# Minibinder mutants against glutathione gamma-glutamylcysteinyltransferase

The target was glutathione gamma-glutamylcysteinyltransferase from cyanobacteria (Cyanophyceae), or possibly one domain of it.

Target sequence: MKDFDNIQLAEFQQPIRCCNVTALAYAMTSLGFTATVDDIFYVTKLPIASVLDDGMTLAETYDTCVKYVENANLPLTVNLEYFDNPSMTMEKFTDIVEKAVVDANDIHILNFNTKIAHNNPNLEGGHFSLLADYNPSSQEIMIADTNPKRYTRFWKCPIDRMYKACVDKDSACDRSRGMIILQKASLN

The starting minibinder had 66 residues: SSLREQLKARAEEVMAQQDLAEMTVEKLYELIENTVEEYNLNLEEEEIAASFFAKYFRKFEEAEAQ

The site on the target combined nonpolar residues (P15, I16, F41, I48, A49 and L52) with acidic ones (D38, D53 and D54) and basic ones (R17 and K149). The binder met it with its second and third helices. Each mutant was made from the best design so far, called the template, and compared with it. All structures and binding outcomes were computed, and none came from measurement.

## 1. R58N

With R58N in place, predicted binding was weaker than for the template. In binder helix 3, R58 had rested against target A49 and formed salt bridges with target D53 and D54. The mutant could not be placed reliably on the target, but a short, neutral asparagine was probably a poor substitute for a long, positive side chain serving two carboxylates.

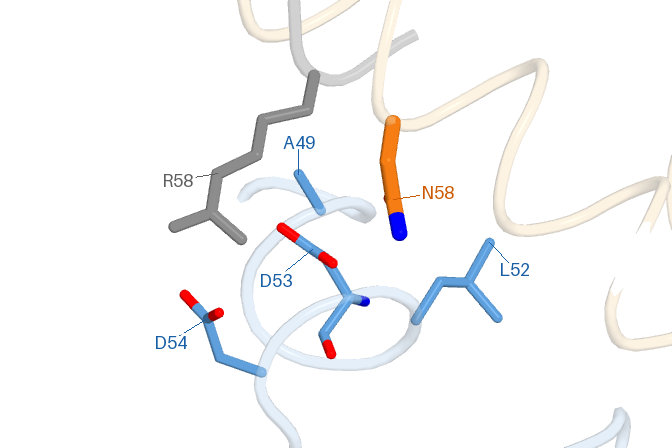
R58N, with the old side chain in gray, the new one in orange, and target A49, L52, D53 and D54 in blue. These views use one predicted model apiece and draw its polar contacts as dashes; the discussion ignores those that don't recur across predictions.

## 2. R58W

With R58W, the binder was predicted to hold the target less tightly. No dependable binding geometry emerged here either. Tryptophan offered bulk but no charge, which suggested that size could not replace the pairing with target D53 and D54.

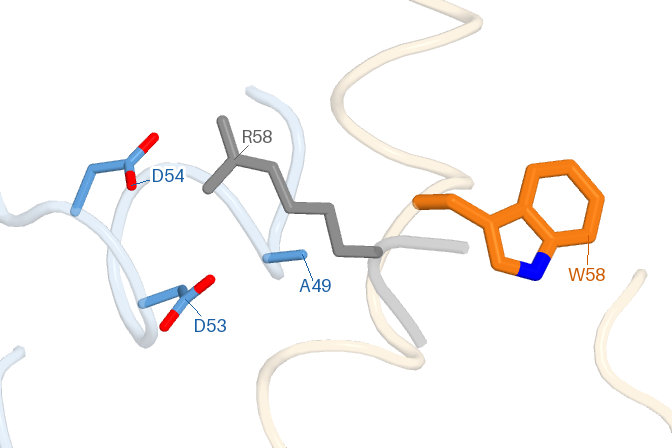
R58W laid onto the template's pose, with target A49, D53 and D54.

## 3. K55L

Computed affinity following K55L turned out lower. Binder K55, a helical turn from R58, had made a second salt bridge to target D53. The mutant's placement was uncertain, though the likely cost was the loss of a positive charge beside that acidic patch.

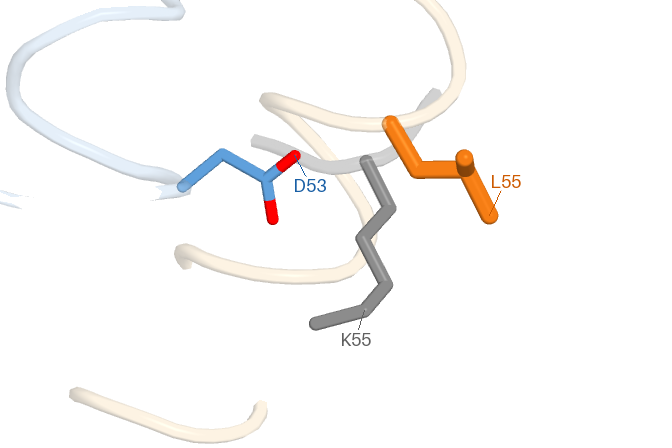
K55L with target D53.

## 4. F57N

F57N was modeled next, and it appeared to impair binding. The ring of F57, in binder helix 3, had lain against target I48. The prediction gave no trustworthy contacts for asparagine, which was presumably too small and polar to cover that hydrophobic side chain.

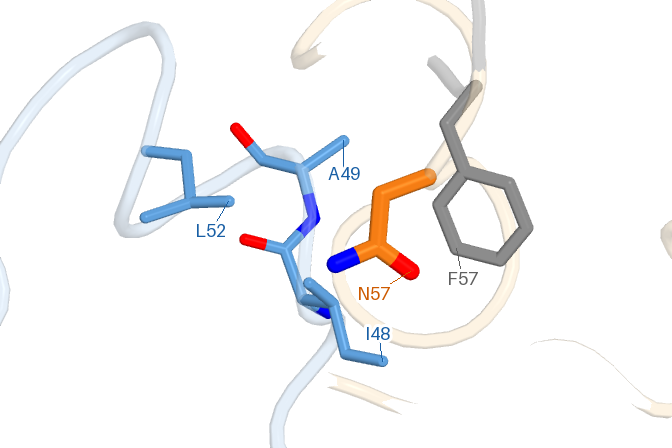
F57N laid onto the template's pose, with target I48, A49 and L52.

## 5. K55R

With K55R in place, predicted binding was about the same as for the template. Arginine only grazed target D53, where lysine had made a salt bridge. Binder T24 and E26 gained contact with target D38, while binder Y29 lost its hydrogen bond to the target I16 backbone and its contact with target L52. Taken with K55L, this suggested that positive charge mattered more here than an exact pairing. The template kept K55.

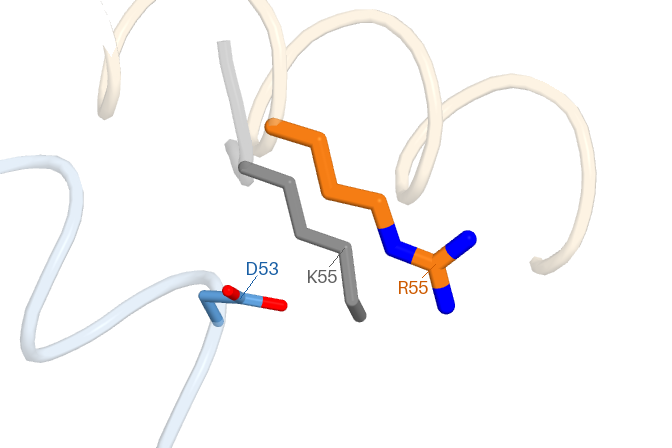
K55R with target D53.

## 6. E47Q

With E47Q, the modeled binder appeared to bind less tightly. E47, in binder helix 3, had touched target I16 and formed a salt bridge with target R17. The mutant's contacts could not be established, but glutamine is close to glutamate in shape, so the missing charge was the likeliest cause.

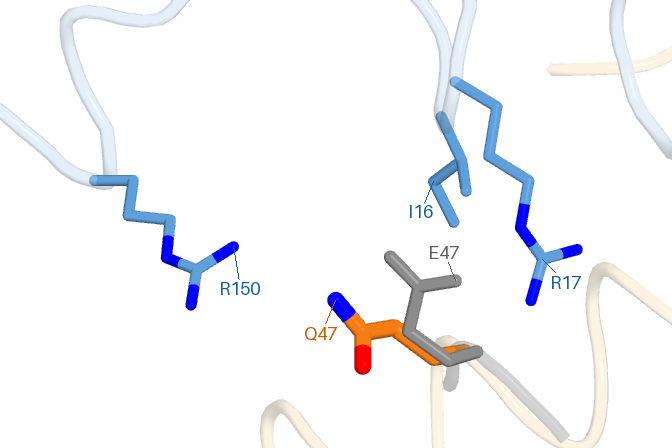
E47Q with target I16, R17 and R150.

## 7. Y29D

Predicted affinity following Y29D turned out far higher. In binder helix 2, tyrosine had contacted target P15, I16, C18 and L52 and hydrogen-bonded to the I16 backbone. Aspartate kept only that bond and the P15 contact. Elsewhere, binder T24 and E26 settled against target D38 and binder E47 gained a backbone hydrogen bond with target R17, while binder E47 and A50 lost contact with target I16.

The contacts did not fully explain so large a gain. Possibly the smaller side chain let the helices seat better, or its charge suited the region around target R17. Y29D was carried forward.

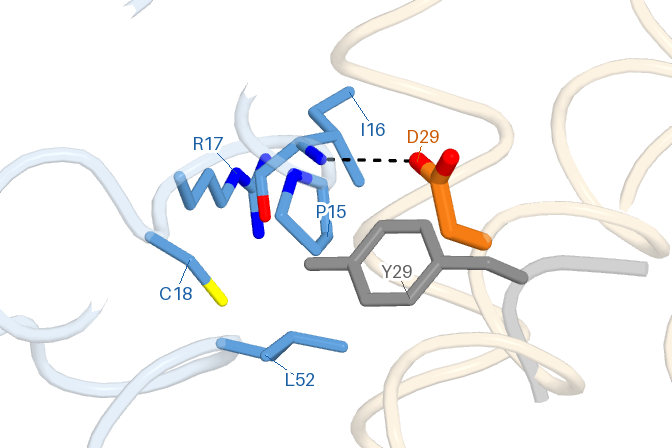
Y29D with target P15, I16, R17, C18 and L52.

## 8. E26K

When E26K was modeled, it appeared to enhance binding. E26, in binder helix 2, had held a negative charge against target D38. Lysine made a backbone hydrogen bond with D38, and binder A50 regained contact with target I16. No salt bridge appeared, so relief of repulsion may have mattered more than the added positive charge. E26K joined Y29D in the template.

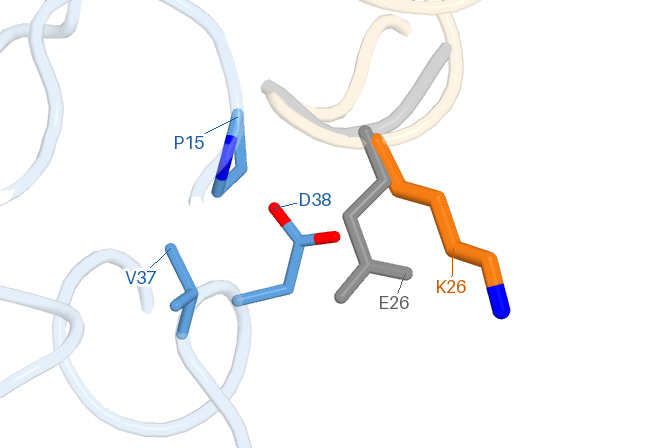
E26K with target P15, V37 and D38.

## 9. T24D

With T24D in place, computed binding was weaker than for the template. T24, in a binder loop, had leaned on target D38, and aspartate put a like charge beside it. Binder V25 and K26 both lost their backbone hydrogen bonds with D38, and binder A50 came away from target I16. Repulsion probably displaced the start of helix 2.

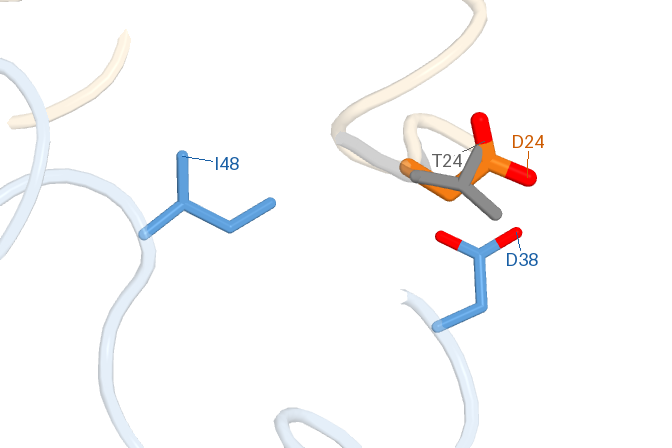
T24D with target D38 and I48.

## 10. T24I

With T24I, the binder was predicted to bind far less tightly, and no reliable arrangement of the complex was found. Isoleucine is uncharged, so repulsion could not account for both results at this position. Threonine often caps the start of a helix, and its small, neutral, polar side chain may have been particularly suited to the space beside target D38.

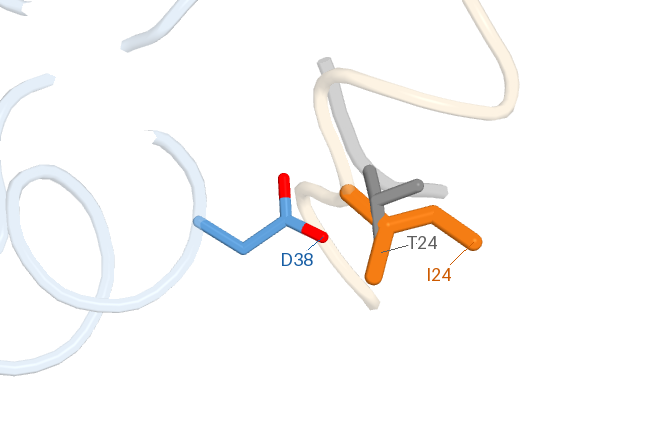
T24I with target D38.

## 11. D29H

Modeled affinity following D29H turned out lower. Like aspartate, histidine touched target P15 and hydrogen-bonded to the target I16 backbone. Relative to the template, binder E46 even gained a salt bridge with target K149, and binder E47 a contact with target I16. These contacts did not explain the decline, although both rings tried here fared worse than aspartate, suggesting a preference for small size or negative charge.

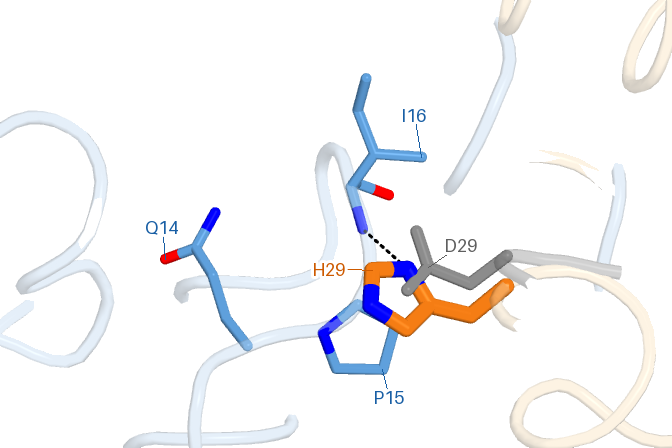
D29H with target Q14, P15 and I16.

## 12. A54I

The mutation modeled here was A54I, and it appeared to enhance binding greatly. In binder helix 3, alanine had touched target L52 and D53, and isoleucine reached target R17 and A49 as well. Farther along the helix, binder F57 gained contact with target A49, binder R58 met target S50, and binder E61 hydrogen-bonded to the S50 backbone. The branched hydrophobic side chain probably filled space that alanine had left open. A54I was added to the template.

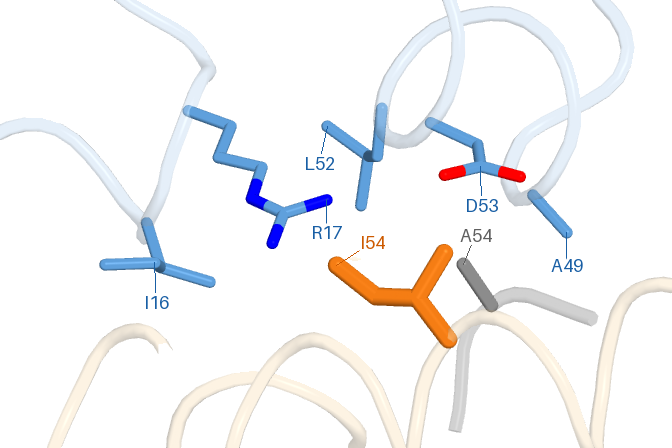
A54I with target I16, R17, A49, L52 and D53.

## 13. R58N

With R58N placed in the updated template, predicted binding was weaker. Arginine had contacted target A49, S50 and D53 and formed salt bridges with D53 and D54. Asparagine retained only the A49 contact, and binder E61 lost a hydrogen bond to target S50. As in mutant 1, the acidic patch seemed to favor a long, positive side chain, even with binder I54 nearby.

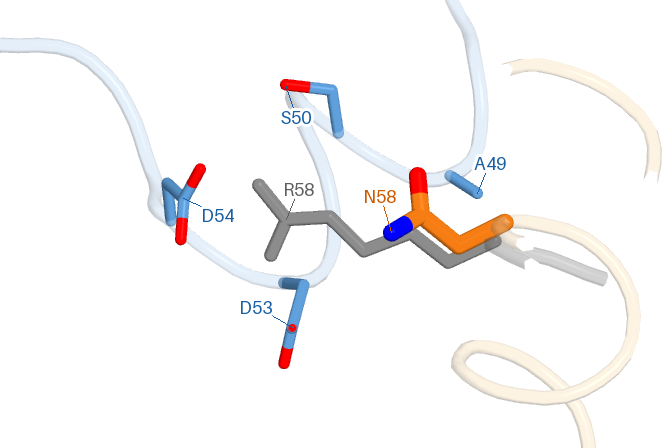
R58N with target A49, S50, D53 and D54.

## 14. V25E

With V25E, the binder appeared in the model to bind less tightly. V25, in binder helix 2, had nestled among target P15, V37, D38, F41 and I48. Glutamate kept most of these contacts and the backbone hydrogen bond with D38, but brought its charge close to that aspartate. Binder E61 gained contact with target I48 and lost a hydrogen bond to target S50. Repulsion and the burial of a carboxylate among nonpolar residues were both plausible costs.

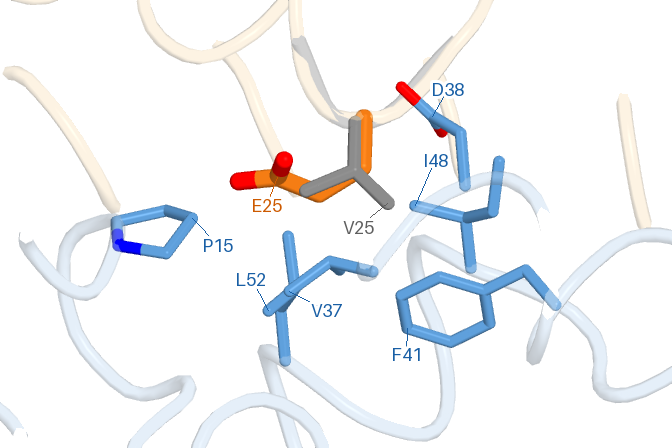
V25E with target P15, V37, D38, F41, I48 and L52.

## 15. A50L

Predicted affinity following A50L turned out lower. A50, in binder helix 3, had touched target I16, and leucine also reached target R17. However, binder E47 lost its backbone hydrogen bond with R17, and binder E61 again traded a hydrogen bond to target S50 for contact with target I48. The extra bulk may have crowded a spot that already fitted closely.

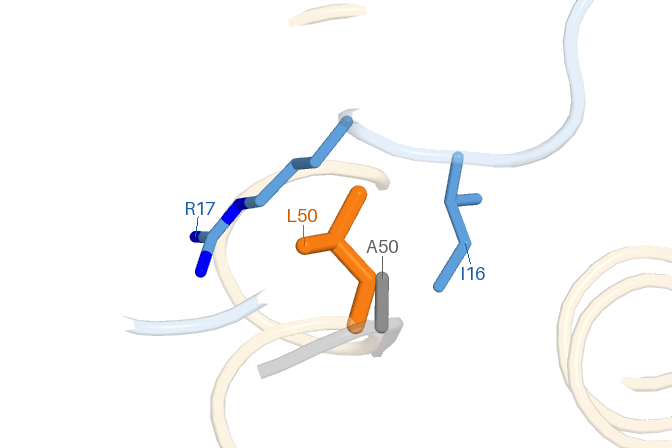
A50L with target I16 and R17.

## 16. F52H

As modeled, F52H appeared to leave binding unaffected. Neither side chain at this position in binder helix 3 made lasting contact with the target, which probably explained the tolerance. The template kept F52.

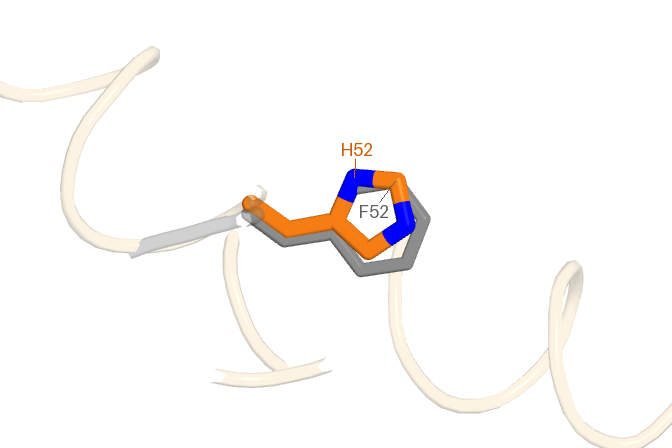
F52H, with no target residue near enough to be drawn.

## The best design and what the target favored

The best design carried E26K, Y29D and A54I, and was predicted to bind far better than the starting design, through a well-defined interface.

Final sequence: SSLREQLKARAEEVMAQQDLAEMTVKKLDELIENTVEEYNLNLEEEEIAASFFIKYFRKFEEAEAQ

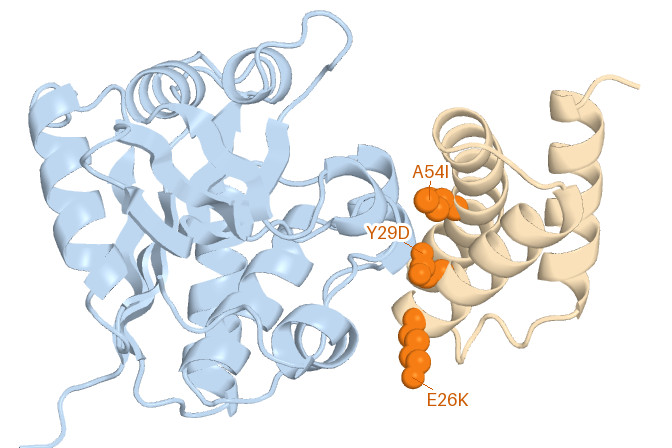
The whole final complex, with the target in pale blue, the binder in pale orange and the side chains that differ from the start as orange spheres.

Around binder helix 2, the predictions favored threonine at 24, a nonpolar valine at 25 against target F41 and I48, and lysine over glutamate at 26, with backbone hydrogen bonds from 25 and 26 to target D38. At binder position 29, they preferred aspartate to a ring beside target P15 and I16.

Along binder helix 3, they favored hydrophobic side chains sized to the available space: a small A50 on target I16, a larger I54 against target A49 and L52, and F57 over target I48 and A49. Complementary charges flanked these, with binder E47 at target R17, lysine or arginine at 55 near target D53, and binder R58 at target D53 and D54. The final model also paired binder E33 and E46 with target K149, binder S51 with target R17, and binder E61 with the target backbone from I48 to S50, though no mutant tested those positions.

The predictions disfavored acidic side chains at binder positions 24 to 26, isoleucine at 24, extra bulk at 50, a small polar residue at 57, and loss of charge at 47, 55 or 58.